Target, UPF0033 domain-containing protein from Alphaproteobacteria: MIEEHDFIGLKCPLPVLKAKRVLKNLIKGKKVTFISDDPASPIDFTHFSENEGYEISIKSTSKGIHYFTMYKNET
Starting binder, an antibody Fv given as heavy and light variable domains: VH: EVQLVESGGGLVQPGRSLRLSCTTSGFTFSDYIISWFRQAPGKGLEWVGFIYPKFKLNTAEYAAFVKGRFTISRDDSRSIAYLQMTSLKPEDTAVYYCSRIGFFDLRADYWGQGTLVTVSS VL: DILMTQTPLSLSVTPGQPASISCKSSQSLLEKFGLEEFYWYLQKPGQSPQLLIYEVSNRYSGVPERFSGSGSGTDFTLKIRRVEAEDVGVYYCMQVNEVPYTFGQGTKVEIK

Modelled complex:
């Protein structure tokens, strides 16, 4: 079961800022999903993941809901 | 050492224009939001607007009182941000501060010393 | 827009005594995860603002332990356990939950 965090209604940069707080204490290898409806979130989360070394998978619905599943490799 | 230094303030007549500069050093300028604040003499702090980092295509946000009169820009190659003020009014009289804001923490942790803009006939 | 209201607007304190400053927001700053984007700044006489407290209760680097922040939702408090001469200045609360970013009116702290 993947832990989920619902950030619908929050606007840039709040979704990724709050995701950073969750990820700070995340056990390596554990996956977490963040949910956002802000059109800016895919860019923000991609940039964050590249800067901090997280793996990220992005799924978006036709209604503009974005799901970001993130983790760090255990190596 | 992180530094921000504002310049370009002075006395101007109402209706005129003035460009302020925020010259920075000691940090990766292109990764930060640069925000302008102001403080009228004897009054409190007020947010003017900010400009996003390069990866957000340098888009800007403004307080409502700006009403299209001010434009924030940045030159990442020189690590300088600008506040272009037009159609200046007496109520724009203030000390203008720039500050950096971390995109991923929203902390305005370093501020310049400010530059005084006086708008008077 | 979120209106930030500080009380008191002025405070005279005997050195070594506690001080308490209240800030109330016109809307709740509370998010699903209990993190409010709420900050305290100090502006000493003749200086630019300096960050004291970020995210309600976290002291910024170099800030003495006598400063503490607390609160949630709409009600926030800054406390100085024992006021020292260097604590003189104007204290501002600030929210960054949403644009436009807004400050309280300021609380001037003086030593008597």
């Amino acid at each position: 079961m993947i832990e989920e965090h619902d950030f619908i209604g929050l606007k840039c940069p709040l979704p990724v800022l709050k995701a950073k707080r969750v990820l700070k204490n995340l056990i390596k290898g554990k996956k977490v999903t963040f949910i956002s409806d802000d059109p800016a979130s895919p860019i923000d989360f991609t940039h964050f993941s590249e800067n901090e070394g997280y793996e990220i998978s992005i799924k978006s619905t036709s209604k503009g809901i974005h799901y970001f599943t993130m983790y760090k490799n255990e190596t | 050492e992180v530094q921000l230094v504002e310049s370009g303030g002075g006395l101007v007549q109402p209706g005129r224009s003035l460009r302020l500069s925020c010259t920075t050093s000691g940090f990766t300028f292109s990764d930060y939001i640069i925000s302008w604040f102001r403080q009228a003499p004897g009054k409190g702090l007020e947010w003017v607007g900010f400009i996003y980092p390069k990866f957000k295509l340098n888009t800007a946000e403004y307080a409502a009182f700006v009403k299209g009169r001010f434009t924030i820009s940045r030159d990442d190659s020189r690590s300088i941000a600008y506040l272009q003020m037009t159609s200046l009014k007496p109520e724009d009289t203030a000390v203008y501060y720039c500050s950096r804001i971390g995109f991923f923490d929203l902390r305005a942790d370093y501020w310049g010393q400010g530059t005084l803009v006086t708008v008077s006939s | 827009d979120i209106l930030m209201t500080q009380t008191p607007l002025s405070l005279s304190v005997t050195p070594g005594q506690p001080a308490s400053i209240s800030c109330k927001s016109s809307q709740s700053l509370l998010e699903k995860f209990g993190l409010e984007e709420f900050y305290w700044y100090l502006q000493k006489p003749g200086q630019s603002p300096q960050l004291l407290i970020y995210e309600v209760s976290n002291r910024y680097s170099g800030v003495p332990e006598r400063f503490s922040g607390s609160g949630s939702g709409t009600d926030f408090t800054l406390k100085i356990r024992r006021v020292e001469a260097e604590d003189v200045g104007v204290y501002y609360c600030m929210q960054v939950n949403e644009v436009p970013y807004t400050f309280g009116q300021g609380t001037k702290v003086e030593i008597k």

The site on the target is a helical face, running from Leu14 to Arg21 and from Ala40 to Asn51, joined by the loop residues Leu10, Cys12 and Pro13. It mixes greasy patches (Leu14, Val16, Leu17, Ile43, Phe48) with charge: Lys18, Lys20 and Arg21 are positive, Asp44 negative. Binder residues carry the prefix H: or L: for heavy or light chain; residues without a prefix belong to the target. Numbering is sequential along each chain.

In the starting design, H:Phe55 packs against Ile43 and His47, and H:Lys56 forms a salt bridge with Asp44. H:Phe103, H:Phe104 and H:Leu106, all in CDR-H3, cover the middle of the site. On the light chain, L:Glu55 pairs with Arg21. Every structure here is modelled, and every change in binding is a prediction that no experiment has tested.

## Mutant 1: H:F104Y, H:D105Y

Both mutations sit in CDR-H3. H:Phe104 packs on Val16, Lys20, His47 and Phe48; its neighbor H:Asp105 makes only light contact with Leu17 and Lys20.

Predicted affinity is lower, and the starting design remains the best design so far. The new side chains are not placed with enough confidence to read their contacts. One possible reason is the loss of a negative charge near Lys20, but the pair cannot be separated here.

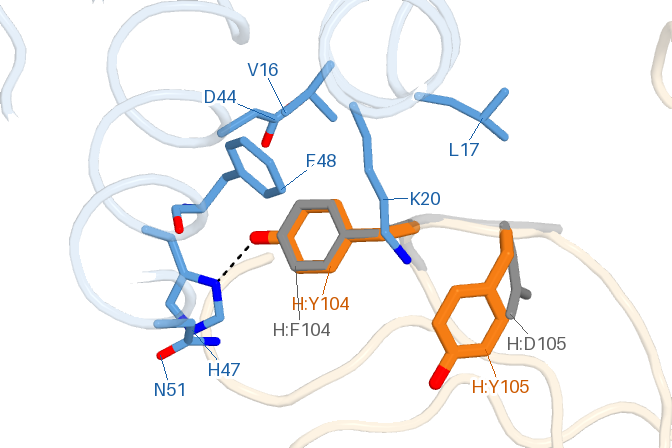
H:F104Y and H:D105Y, old side chains gray and new ones orange, near the target's Val16, Lys20, His47 and Phe48 in blue. These views use one predicted model apiece and draw its polar contacts as dashes; the discussion ignores those that don't recur across predictions.

## Mutant 2: H:Y52F, H:F104H, L:E37S

Three loops change at once. H:Tyr52 in CDR-H2 packs on Cys12, H:Phe104 fills the patch around Val16 and Phe48, and L:Glu37 in CDR-L1 lies against Leu17.

Predicted affinity is much lower, so nothing is carried forward. The model gives no trustworthy placement for the three new residues. Histidine is smaller and more polar than phenylalanine, which may suit the greasy patch less well, though any of the three mutations could be responsible.

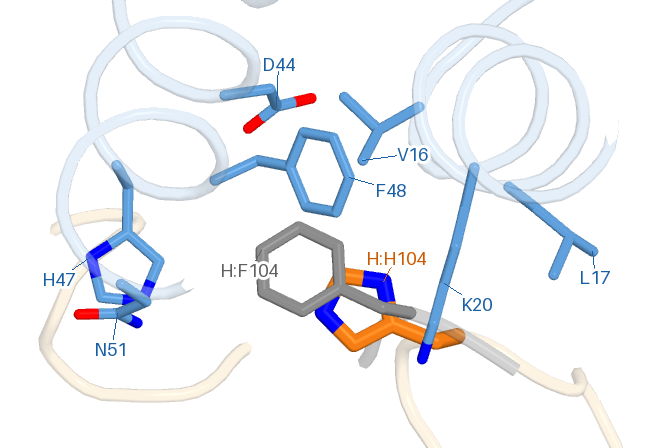
H:F104H beside the target's Val16, Lys20, His47 and Phe48.

## Mutant 3: H:F104Y, L:L35F

H:Phe104 still packs on Val16, Lys20, His47 and Phe48. L:Leu35, in CDR-L1, rests on Arg21.

Predicted affinity is higher, and both mutations are kept in a new best design so far. H:Tyr104 holds its packing on Val16, Lys20 and Phe48, and its side chain adds hydrogen bonds to His47 and to the backbone of Phe48. L:Phe35 now packs on Leu14 and Lys18. The tyrosine's hydroxyl probably helps by adding polar contacts without giving up the aromatic ring, but L:L35F arrives with it and may share the credit.

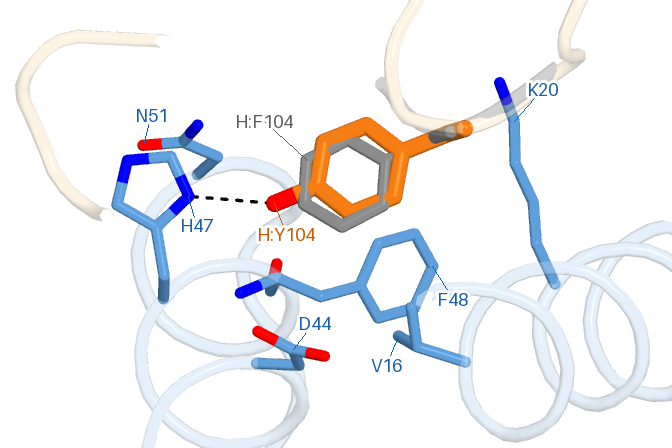
H:F104Y beside the target's Val16, Lys20, His47 and Phe48.

## Mutant 4: H:F103Y

A single mutation, next door in CDR-H3. H:Phe103 packs on Cys12, Pro13 and Asp44.

Predicted affinity rises again, and H:Tyr103 joins the best design so far. It keeps Pro13 and Asp44, gives up Cys12, and gains a hydrogen bond to Asp44. Elsewhere, the backbone of H:Tyr104 now bonds to Lys20, and L:Phe35 reaches Leu17. The likely reason is that a hydroxyl suits a charged partner better than a bare ring does.

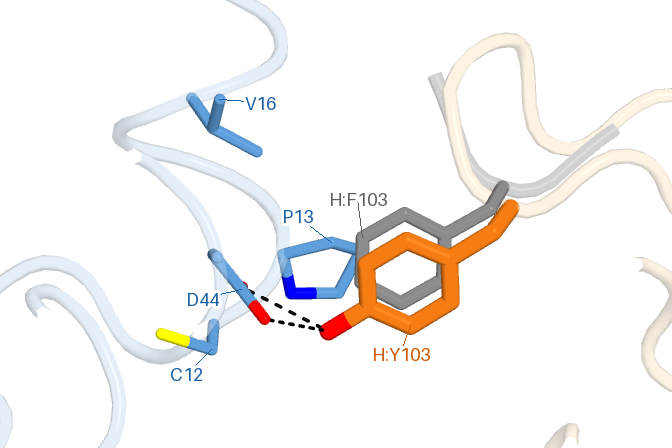
H:F103Y beside the target's Cys12, Pro13 and Asp44.

## Mutant 5: H:Y104R, H:D105K, H:L106E

Three consecutive CDR-H3 residues change. H:Tyr104 has its packing and hydrogen bonds around His47 and Phe48, H:Asp105 lightly touches Leu17 and Lys20, and H:Leu106 packs on Pro13 and Leu17.

Predicted affinity falls sharply, and the best design so far stands. None of the new contacts can be read with confidence. Two added positive charges close to Lys20 would be expected to repel it, though the loss of H:Leu106 may matter as much.

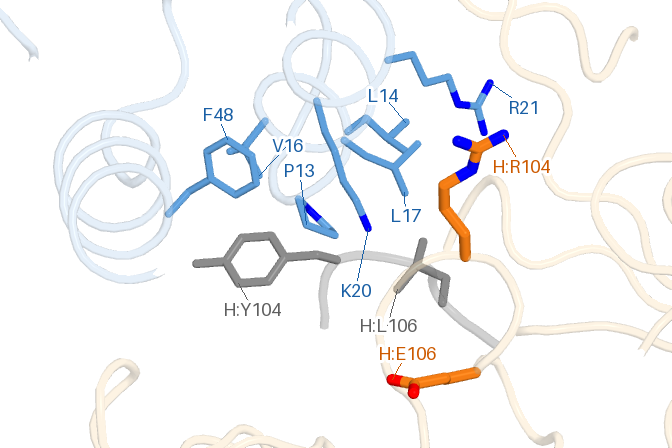
H:Y104R and H:L106E, laid onto the earlier design's pose, near the target's Pro13, Leu17, Lys20 and Phe48.

## Mutant 6: L:L29F

L:Leu29 belongs to CDR-L1 but has no steady contact with the target.

Predicted affinity is lower; the mutation is dropped. L:Phe29 does not touch the target either, yet contacts shift around it: L:Phe35 loses Leu17 and Arg21 while picking up Leu10, and H:Tyr104 trades its backbone bond to Lys20 for a side-chain bond to the backbone of Asp44. The larger ring perhaps disturbs the loop that positions L:Phe35.

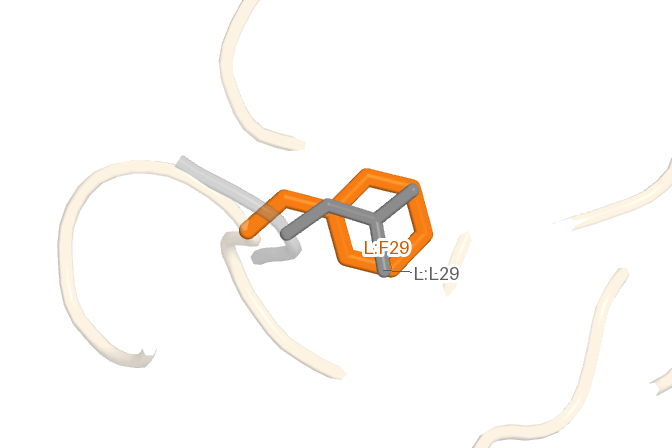
L:L29F, with no target residue close enough to be drawn.

## Mutant 7: H:Y104M, L:G34Y

H:Tyr104 offers both packing and hydrogen bonds. L:Gly34, in CDR-L1, just grazes Lys18.

Predicted affinity is lower, and neither mutation is kept. H:Met104 still packs on Val16, Lys20 and Phe48, but every hydrogen bond at that position is gone. L:Tyr34 gains packing on His5, Phe7 and Lys18, and L:Glu37 gains a salt bridge with Lys18. The added light-chain contacts apparently do not make up for the lost polar ones, if those are the cause.

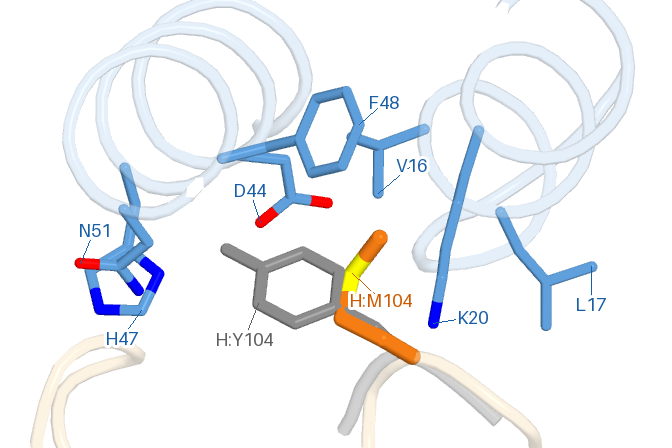
H:Y104M beside the target's Val16, Lys20, His47 and Phe48.

## Mutant 8: L:Y60F

L:Tyr60 lies in CDR-L2, without a steady target contact. The mutation removes only its hydroxyl.

Predicted affinity is essentially unchanged, and the best design so far keeps its tyrosine. L:Phe60 also stays clear of the target. The backbone bond from H:Tyr104 to Lys20 disappears, which suggests that this bond alone counts for little.

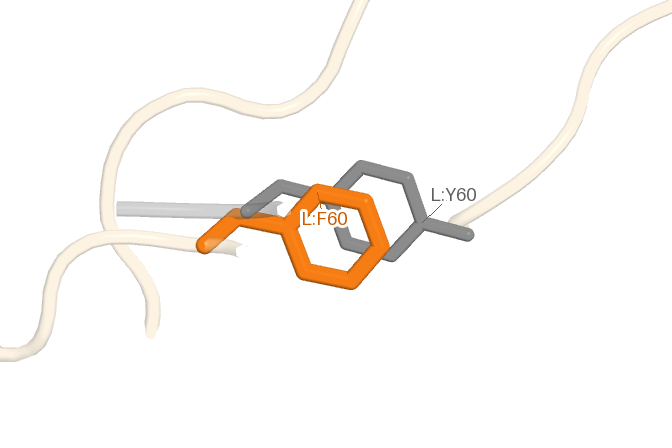
L:Y60F, with no target residue close enough to be drawn.

## Mutant 9: L:F35Y

L:Phe35 now packs on Leu14, Leu17, Lys18 and Arg21. The mutation adds a hydroxyl to its ring.

Predicted affinity is lower, so phenylalanine stays. L:Tyr35 keeps only Lys18. The polar group probably fits poorly between the two leucines.

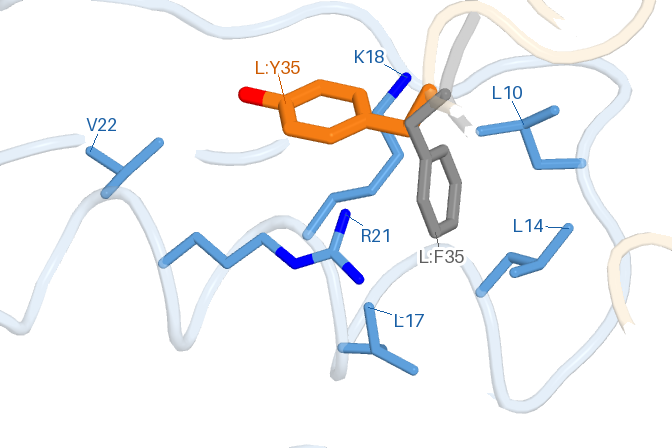
L:F35Y beside the target's Leu14, Leu17, Lys18 and Arg21.

## Mutant 10: L:F35I

The same position, this time with a smaller, branched, fully greasy side chain in place of the ring that spans Leu14, Leu17, Lys18 and Arg21.

Predicted affinity is lower here too, and L:Phe35 remains. L:Ile35 has only a backbone hydrogen bond to Lys18, although L:Glu31 and L:Phe33 find new packing on Leu10, His5 and Asp6. Isoleucine branches close to the backbone, so it may not reach the patch.

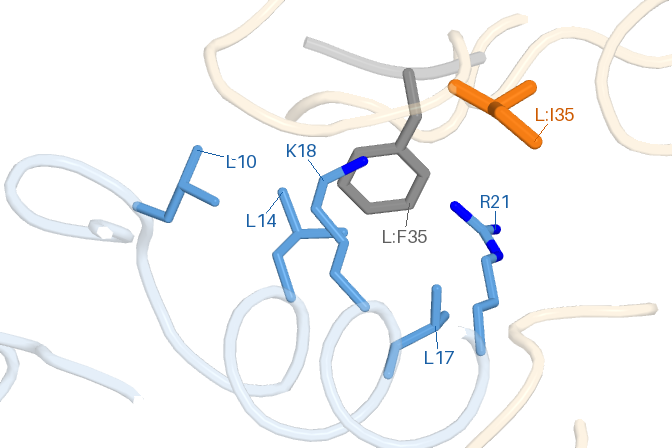
L:F35I beside the target's Leu14, Leu17, Lys18 and Arg21.

## Mutant 11: H:Y104G, L:F33Y, L:E37D

H:Tyr104 is cut back to a bare glycine. In CDR-L1, L:Phe33 brushes Leu10, Leu14 and Lys18, while L:Glu37 packs on Leu17 and forms a salt bridge with Arg21.

Predicted affinity is far lower, and the best design so far is untouched. The new residues have no reliable placement. Glycine has no side chain to replace the tyrosine's contacts, a plausible main loss, but the light-chain mutations are not excluded.

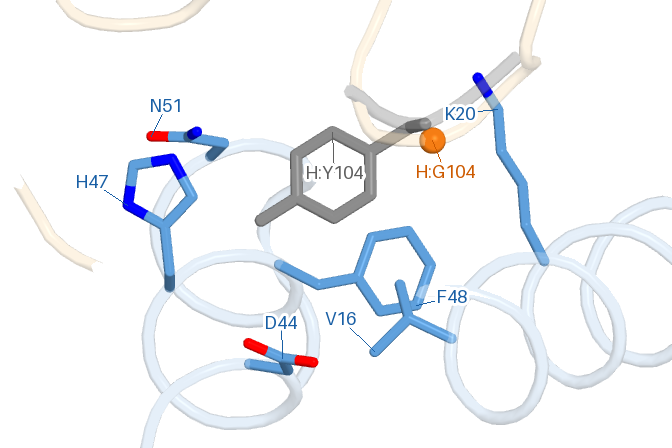
H:Y104G beside the target's Val16, Lys20, His47 and Phe48.

## Mutant 12: H:L106T

H:Leu106 closes the CDR-H3 contact by packing on Pro13 and Leu17. Threonine is shorter and partly polar.

Predicted affinity is much lower, and leucine is retained. H:Thr106 only skims the same two residues. With no other mutation present, the loss of greasy bulk is the likely cause.

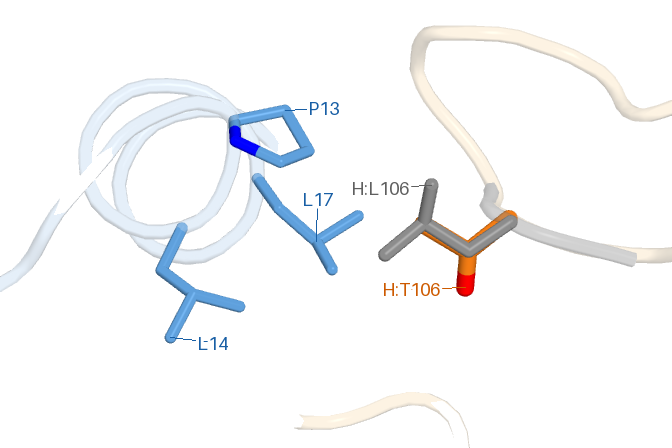
H:L106T beside the target's Pro13, Leu14 and Leu17.

## Mutant 13: H:D105G

H:Asp105 has only light contact with Leu17 and Lys20. Glycine removes its side chain and its charge.

Predicted affinity is lower, and H:Asp105 stays. The glycine still grazes Leu17 but no longer Lys20. Losing a negative charge near a lysine is a reasonable explanation, though the contact was slight to begin with.

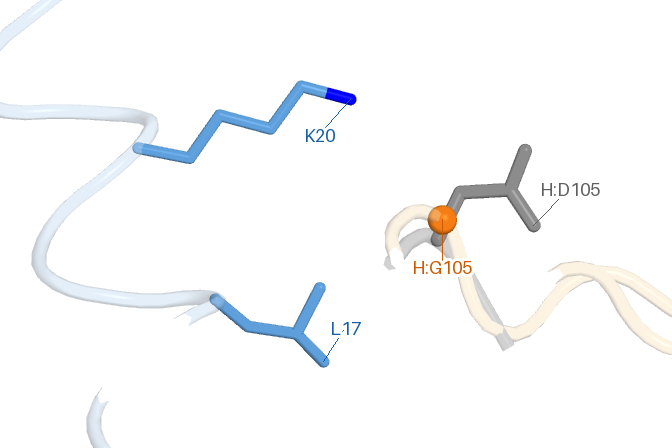
H:D105G beside the target's Leu17 and Lys20.

## Mutant 14: L:F35L, L:F38I, L:V96T

L:Phe35 returns to the leucine of the starting design. L:Phe38 in CDR-L1 and L:Val96 in CDR-L3 have no steady target contact.

Predicted affinity is higher, and all three mutations enter the best design so far. L:Leu35 packs on Leu14, Leu17, Lys18 and Arg21, just as the phenylalanine did. L:Ile38 and L:Thr96 still do not touch the target. Nearby, L:Phe33 packs on Leu14 and its backbone bonds to Lys18, while the side chain of H:Tyr104 adds a bond to the backbone of Asp44. The contacts do not show which mutation brings the gain.

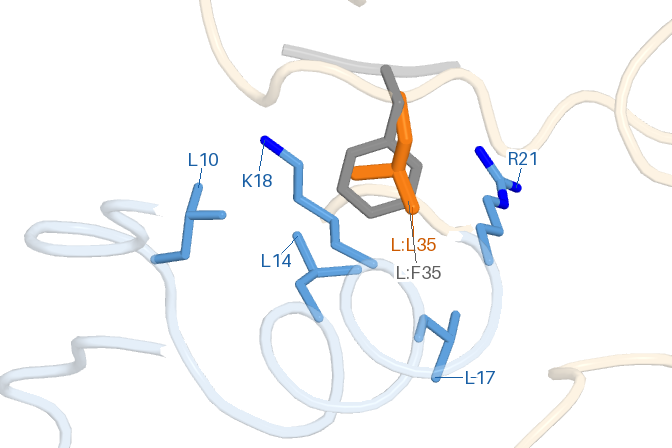
L:F35L beside the target's Leu14, Leu17, Lys18 and Arg21.

## Mutant 15: H:Y103F, H:Y104I

Both CDR-H3 tyrosines change. H:Tyr103 packs on Pro13 and hydrogen-bonds Asp44; H:Tyr104 packs on Val16, His47 and Phe48 and bonds to His47 and to the backbones of Asp44 and Phe48.

Predicted affinity drops steeply, and both tyrosines stay. H:Phe103 regains Cys12, and H:Ile104 still packs on Val16, Lys20 and Phe48, but the hydrogen bonds from both positions vanish. Their joint loss is the probable reason, with packing alone not enough.

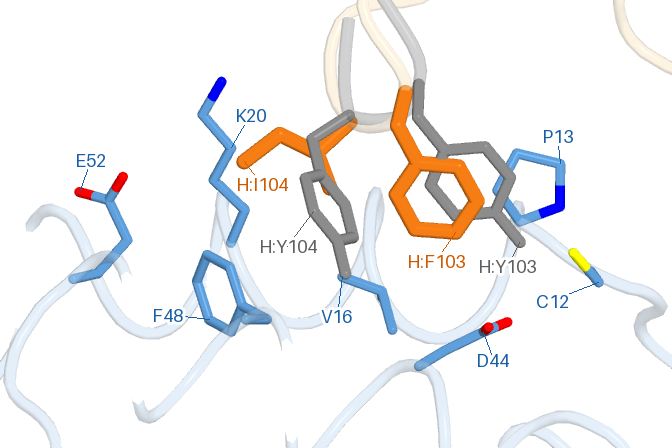
H:Y103F and H:Y104I beside the target's Cys12, Pro13, Asp44 and Phe48.

## Mutant 16: H:F55L, L:F33Y

H:Phe55 packs on Ile43 and His47. L:Phe33 packs on Leu10 and Leu14, with a backbone bond to Lys18.

Predicted affinity is far lower, and neither mutation is kept. H:Leu55 holds both its contacts; L:Tyr33 loses only Leu10. The larger losses are nearby: the salt bridge from H:Lys56 to Asp44, the bond from H:Tyr104 to the backbone of Phe48, and the packing of L:Glu37 on Leu17. Losing an aromatic ring at H:55 may loosen this region, but the two mutations are not separated.

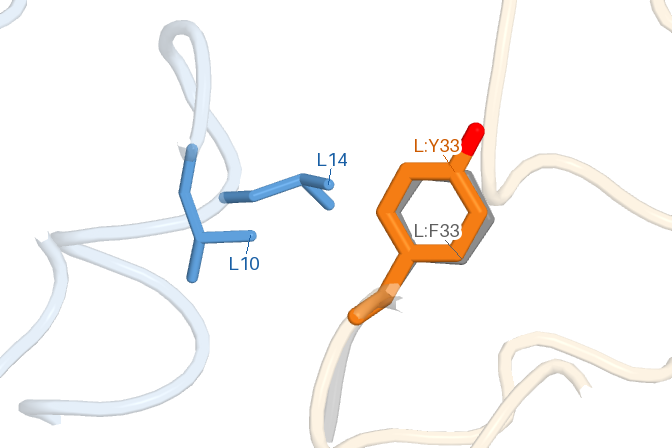
L:F33Y beside the target's Leu10 and Leu14.

## The final design

The best design overall is the one from mutant 14. It differs from the start by H:F103Y, H:F104Y, L:F38I and L:V96T, with L:35 back at leucine, and its predicted affinity is far higher than the starting design's.

Final binder: VH: EVQLVESGGGLVQPGRSLRLSCTTSGFTFSDYIISWFRQAPGKGLEWVGFIYPKFKLNTAEYAAFVKGRFTISRDDSRSIAYLQMTSLKPEDTAVYYCSRIGYYDLRADYWGQGTLVTVSS VL: DILMTQTPLSLSVTPGQPASISCKSSQSLLEKFGLEEIYWYLQKPGQSPQLLIYEVSNRYSGVPERFSGSGSGTDFTLKIRRVEAEDVGVYYCMQTNEVPYTFGQGTKVEIK

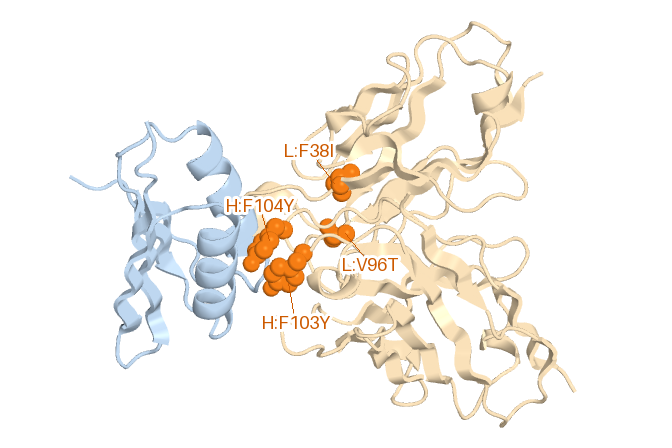
The whole final complex, target pale blue and binder pale orange, with the side chains that differ from the start as orange spheres.

## What this target wants from a binder

The predictions favor a CDR-H3 that combines aromatic packing with hydrogen bonds. Tyrosine at H:103 has the clearest support, since it improves the design on its own beside Asp44. Tyrosine at H:104 is favored over every replacement tried, though each came with other mutations. H:106 calls for a greasy leucine against Pro13 and Leu17, and H:105 for aspartate; positive charge near Lys20 is best avoided.

On the light chain, L:35 should be greasy and able to reach Leu14 and Leu17: leucine or phenylalanine, rather than tyrosine or isoleucine. Acidic residues at L:37 and L:55 suit Arg21, and H:Lys56 suits Asp44, but these rest on modelled salt bridges more than on isolated tests. Phenylalanine at H:55 and L:33 is the cautious choice, as changes there appear only in combinations that fare badly. Finally, residues that never touch the target still deserve care: L:L29F lowers predicted affinity, while L:Y60F leaves it alone.